Designing a nanobody against a Staphylothermus UPF0113 domain-containing protein

The site on this Staphylothermus UPF0113 domain-containing protein mixes oily and aromatic side chains with acidic and basic ones. A binder has to cover the nonpolar surface without burying a charge that has no partner. Ours is a nanobody, whose three binding loops are CDR1, CDR2 and CDR3, and residues are numbered sequentially along each chain.

Target: MSIKHKLKISFGKLSRKHKDSLFSYVRNILGVDPIKYLSNDLYYVCLNRNCFISNGAGKYYRLTMLYKGVWIGVIIDNKPYLSPEIYEKIYHDIGTYRAAIIVGEKGVKNFLYGNDVLEQSIIAEYPPLDQPVAVIDNLDGKVIGVAKRWDVRGKIYRNIYDLGIFLRIWG

Starting nanobody: QVQLQESGGGLVQAGGSLRLSCAASGNISSLYFVGWYRQAPGKEREFVAAILYYDITLYADSVKGRFTISRDNAKNTVYLQMNSLKPEDTAVYYCASDFGRYWGQGTQVTVSS

All structures and outcomes here come from computed models of the complex, not from measurements. Each candidate adds mutations to the running best and is compared with it. The first running best is the starting nanobody, which has no reliable modelled position on the target.

What does T57N do in CDR2? It is predicted to be tolerated, and the running best stays. Neither small polar side chain gives a dependable pose, so there are no contacts to compare.

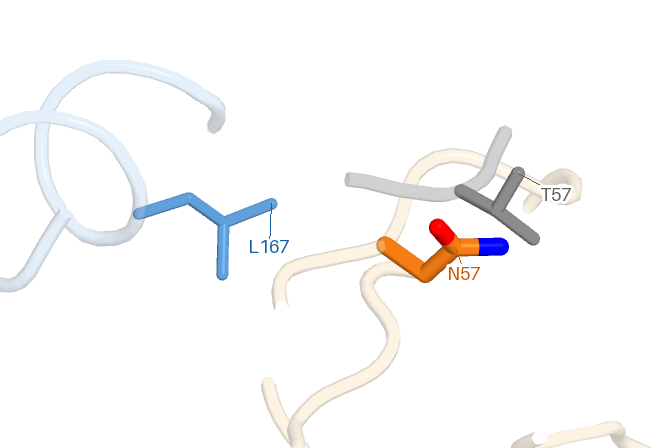
T57N near target L167, with the old side chain gray, the new one orange and target residues blue, as in all the close-ups. The close-ups each come from a single predicted structure, whose polar contacts are dashed; some don't hold up in repeat predictions, and the text doesn't count them.

How does F33R in CDR1 fare together with I56V in CDR2? The pair is predicted to be damaging. It trades an aromatic ring for a charge and shortens a hydrophobic side chain, but the pose remains uncertain and neither mutation can be singled out.

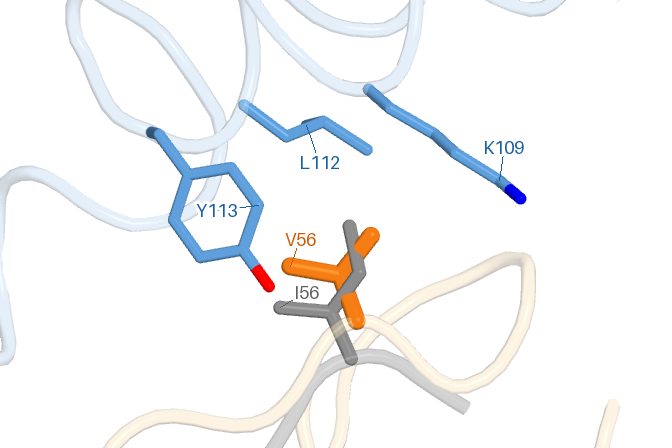
I56V with target K109, L112 and Y113.

What about I56F alone? This candidate is predicted to be tolerated and is not kept. Where the isoleucine had no settled placement, the ring rests on target L112 and Y113. These are suitable nonpolar partners, yet they bring no clear gain.

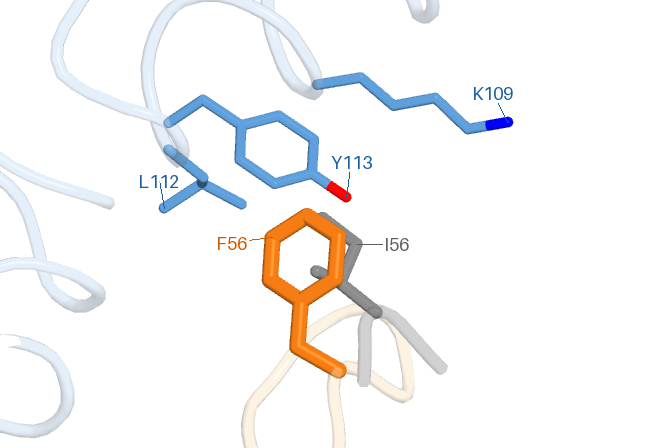
I56F with target K109, L112 and Y113.

What happens with Y53R in CDR2? It is predicted to be strongly advantageous and becomes the running best. The tyrosine had no reliable position, whereas the arginine forms salt bridges with target D137 and D140 and lies against L112, K142 and I144. Its long stem and positive tip probably anchor the loop by matching both the oily and the acidic parts of this patch.

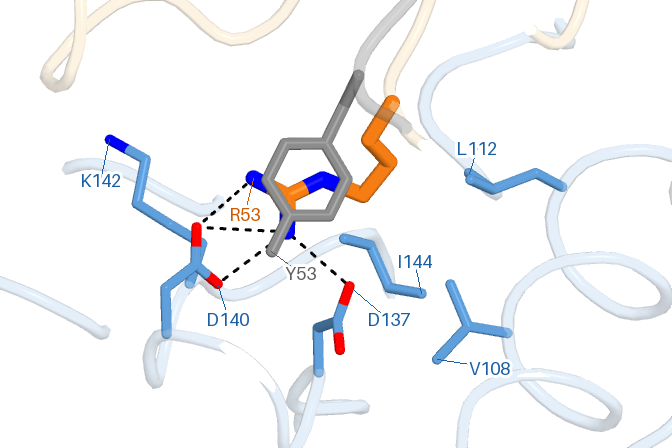
Y53R with target L112, D137, D140, K142 and I144.

Next, what comes of S30L in CDR1 with L58I in CDR2? Together they are predicted to be advantageous, and both are carried forward. Binder S30 had a hydrogen bond to target K142 involving the backbone, while L30 only grazes that residue here. Binder I58 keeps the leucine's contacts with target L167 and R168 and adds G164, perhaps because its branching fits better. Binder F99 also gains target L66. The credit cannot be divided between the mutations.

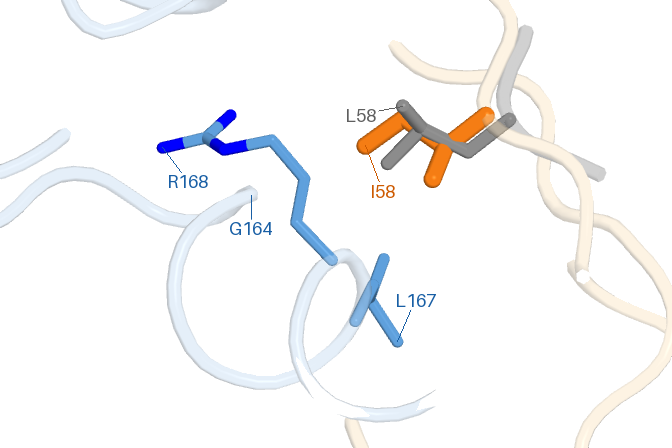
L58I with target G164, L167 and R168.

How does the design respond to Y32N in CDR1? The mutation is predicted to be damaging. The tyrosine lay against target P84, E88, K142 and L163 and hydrogen-bonded to E88. Asparagine just brushes L163, and is probably too short and polar to cover that surface.

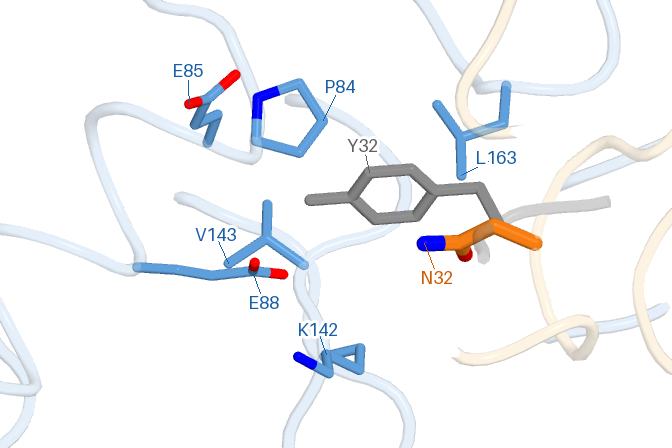
Y32N with target P84, E88, K142 and L163.

What if L30S in CDR1 is combined with L52V in CDR2? This candidate is predicted to be severely damaging. Position 30 grazes target K142 either way. Binder L52 lightly touched target L112, L163, G164 and L167, of which valine reaches only L167, and binder R53 loses its packing against target D137. The shorter valine may loosen the loop, though its effect is not isolated.

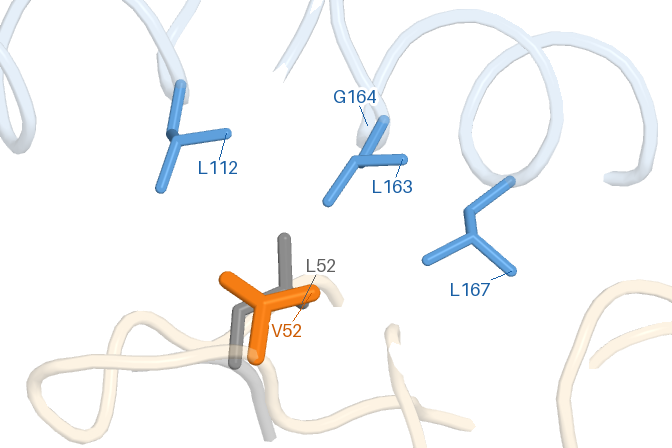
L52V with target L112, L163, G164 and L167.

Where does T57W in CDR2 lead? It too is predicted to be very damaging. Threonine and tryptophan both scarcely reach target Y113, so the large ring buys no new surface. Binder D61 loses target G171, but the contacts do not explain so large a setback.

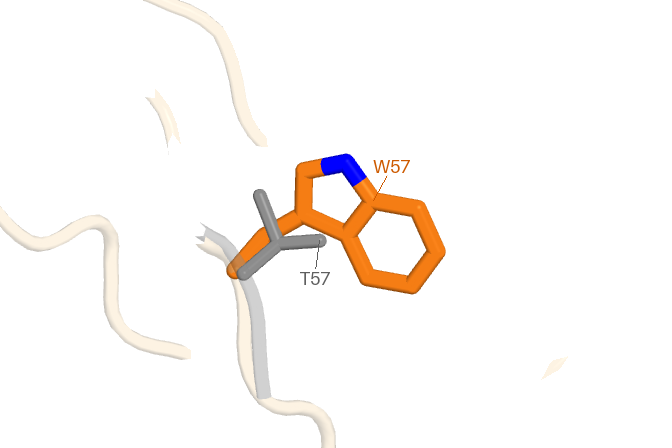
T57W, with no target residue close enough to be drawn.

What does I56V do by itself in this CDR2? It is predicted to be advantageous and joins the running best. Valine sits on target K109, L112 and Y113, just as isoleucine did. Elsewhere, binder T57 gains a backbone hydrogen bond to target Y113 and binder Y37 meets target W170, while a few contacts drop away, including binder R53 with target I144. Removing one carbon may let the loop settle closer.

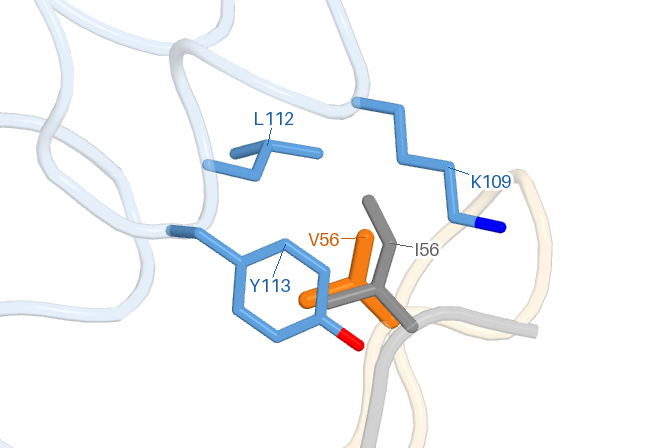
I56V with target K109, L112 and Y113.

How does Y32L compare in CDR1? It is predicted to be tolerated, leaving the running best unchanged. Leucine keeps target L163 and adds W71 but gives up P84, K142 and the hydrogen bond to E88. Binder R101 also loses its salt bridge to target E85. That hydrogen bond therefore looks dispensable when hydrophobic packing takes its place, which asparagine could not offer.

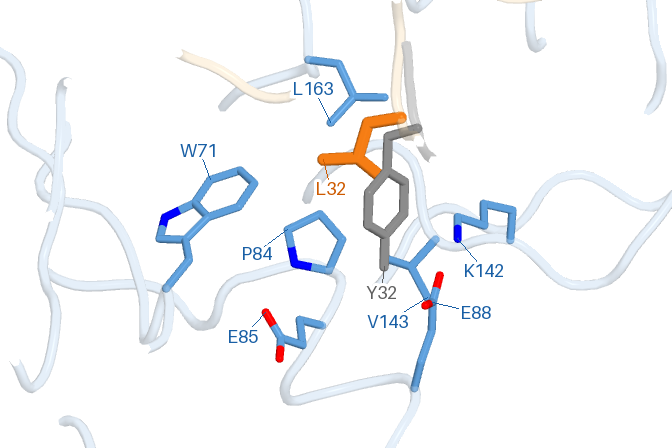
Y32L with target W71, P84, E88 and L163.

What follows from R53D in CDR2 plus G100Y in CDR3? The combination is predicted to be heavily damaging, and no trustworthy pose remains. Aspartate replaces the partner of target D137 and D140 with a like charge, which should repel them. Tyrosine adds bulk where glycine skimmed target L66, so either mutation could contribute.

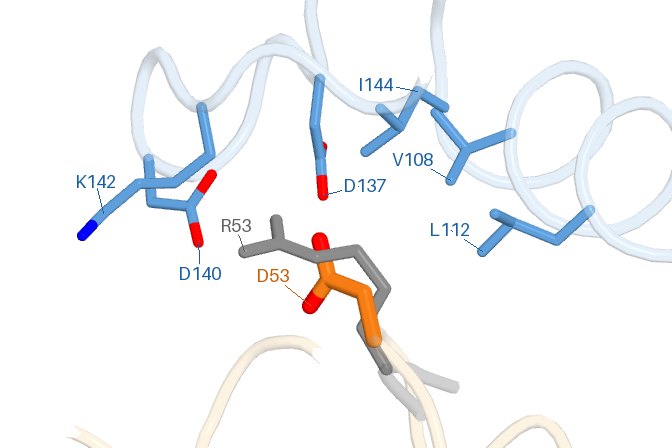
R53D with target L112, D137, D140 and K142.

And Y32F in CDR1 with F99M in CDR3? These are predicted to be highly damaging. Binder F32 lacks the hydroxyl that bonded to target E88 and holds no lasting contact. Binder F99 lay among target F52, L66, W71, L163 and L167, whereas methionine retains only F52 and W71. Both positions lose packing, so neither takes the blame alone.

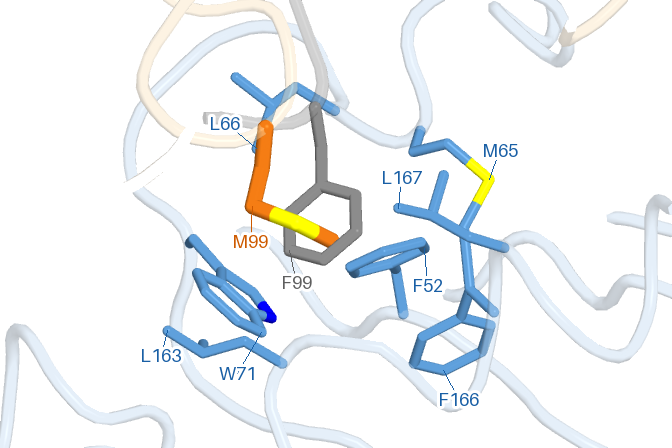
F99M with target F52, L66, W71, L163 and L167.

What does F99L do alone in CDR3? It is predicted to be severely damaging. Leucine keeps target F52 and L167 and picks up M65, but loses L66, W71 and L163. Being hydrophobic is apparently not enough, and this cluster seems to need the broad, flat ring.

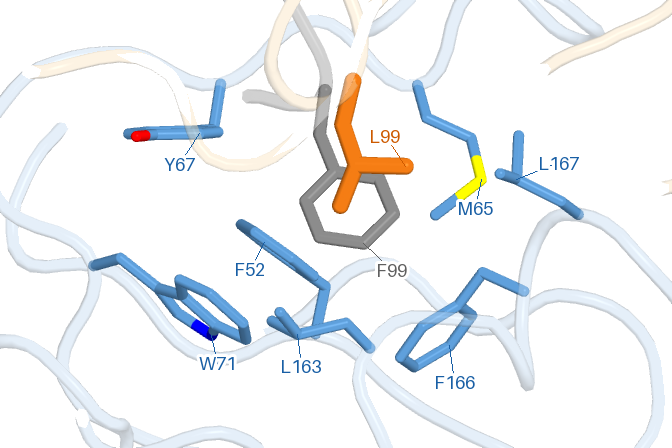
F99L with target F52, M65, W71, L163 and L167.

What is the effect of R53G in CDR2? This single mutation is predicted to be strongly damaging. Glycine cannot supply the salt bridges to target D137 and D140 or the packing on V108, L112 and K142, and the pose becomes uncertain. This supports the arginine's role as an anchor.

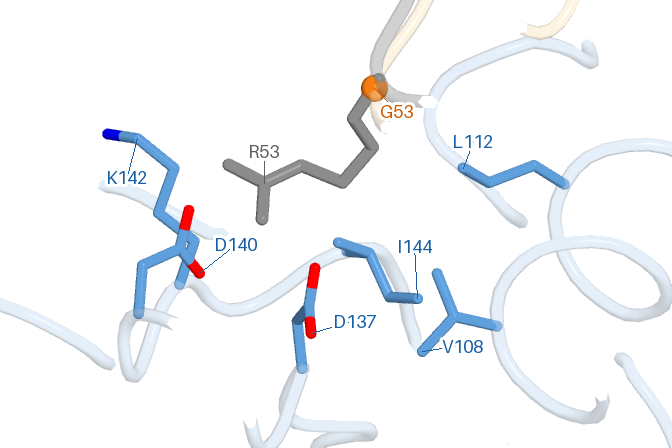
R53G with target V108, L112, D137, D140 and K142.

How do R53S and V56I fare together in CDR2? The pair is predicted to be very damaging. Serine only brushes target L112 and makes no salt bridge. Isoleucine touches the same residues as valine, but the hydrogen bond from binder T57 to target Y113 disappears. Each mutation removes an earlier gain, so both probably contribute.

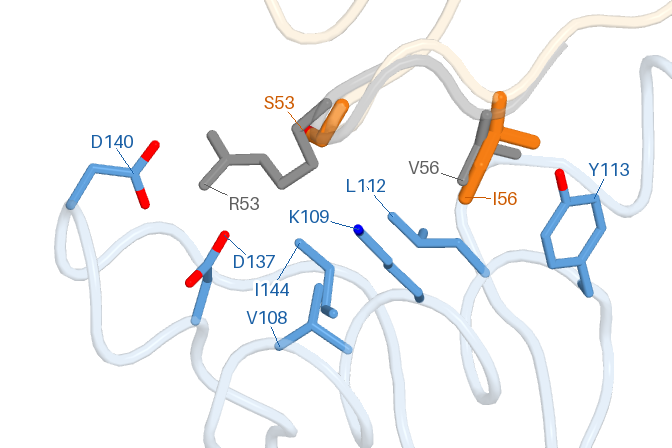
R53S and V56I with target K109, L112, Y113, D137 and D140.

What does G100R bring to CDR3? It is predicted to be damaging. Arginine packs against target L66, which glycine only skimmed, and hydrogen-bonds to the backbone of target G171. However, binder Y32 loses its packing on target E88, and binder Y37 and F47 both lose target W170. The added bulk may shift the nanobody, costing more than it gains locally.

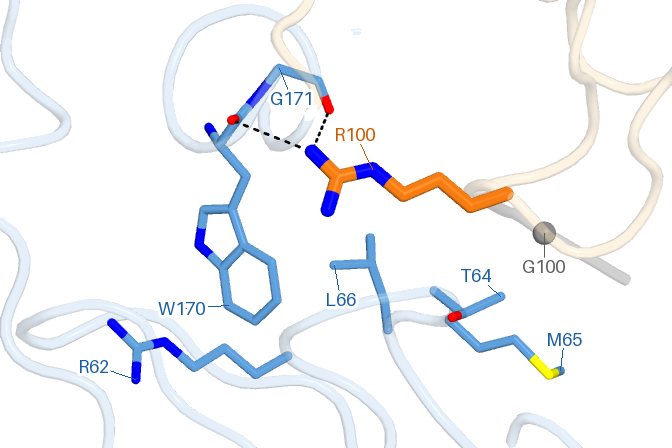
G100R with target L66, W170 and G171.

How does F99N in CDR3 turn out? This candidate is predicted to be heavily damaging. The ring's hydrophobic packing gives way to faint contacts with target Y67, W71 and F166. A small polar amide probably neither fills the space nor makes up for the water it sheds.

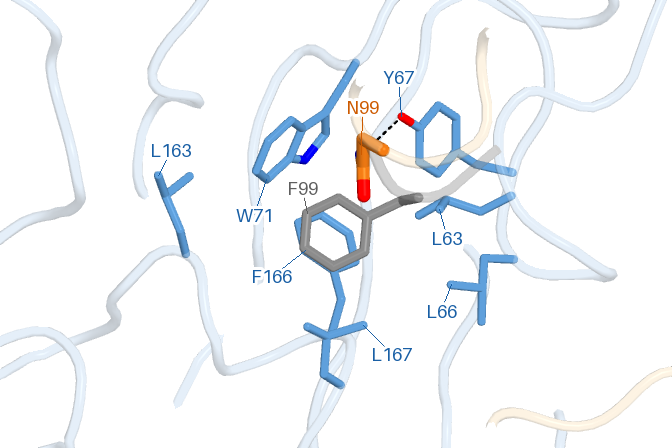
F99N with target Y67, W71, L163 and F166.

What about L31E in CDR1? It is predicted to be severely damaging. Leucine only grazed target K142, while glutamate grazes both K142 and D140, and binder Y32 loses its packing on target E88. Repulsion from D140 is a plausible cause, though such light contacts leave it uncertain.

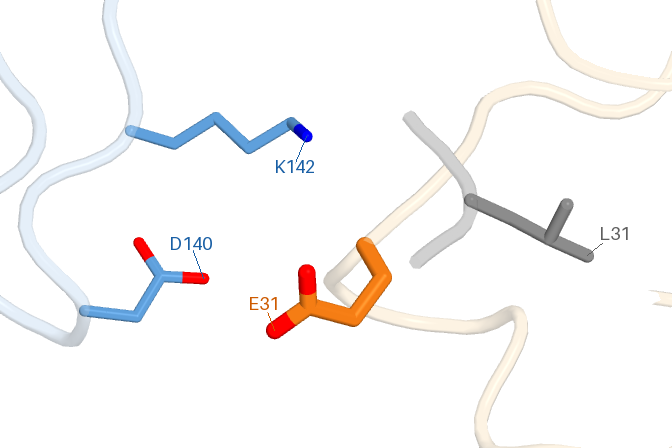
L31E with target D140 and K142, the old binder laid onto the new pose.

The best design overall carries S30L, Y53R, I56V and L58I. It has a confidently modelled interface and is predicted to be strongly advantageous compared with the start.

Its sequence: QVQLQESGGGLVQAGGSLRLSCAASGNISLLYFVGWYRQAPGKEREFVAAILRYDVTIYADSVKGRFTISRDNAKNTVYLQMNSLKPEDTAVYYCASDFGRYWGQGTQVTVSS

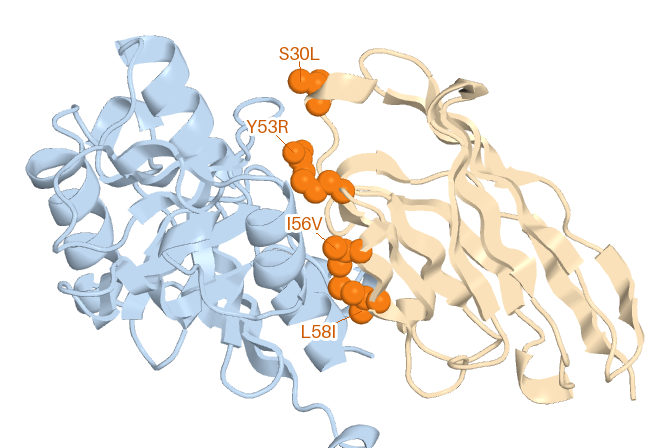
The whole final complex, with the target pale blue, the binder pale orange and side chains that differ from the start as orange spheres.

For this target, the predictions favor two anchors: arginine at binder position 53, pairing with target D137 and D140, and phenylalanine at binder 99, filling the cluster of target F52, L66, W71, L163 and L167. Around them, they favor valine over isoleucine at binder 56, against target L112 and Y113, and tyrosine or leucine at binder 32, against target L163. Binder L30, L52 and I58 belong to the favored design, though they were only changed in pairs. In the model, binder Y54 adds a hydrogen bond to target D137, binder R101 pairs with target E85, and framework residues Y37 and F47 cover target W170.

The predictions argue against shortening binder 53, replacing the ring at 99, and placing asparagine at 32, glutamate at 31, tryptophan at 57 or arginine at 100. They favor charge where it meets a matching partner, and hydrophobic side chains shaped to the space available.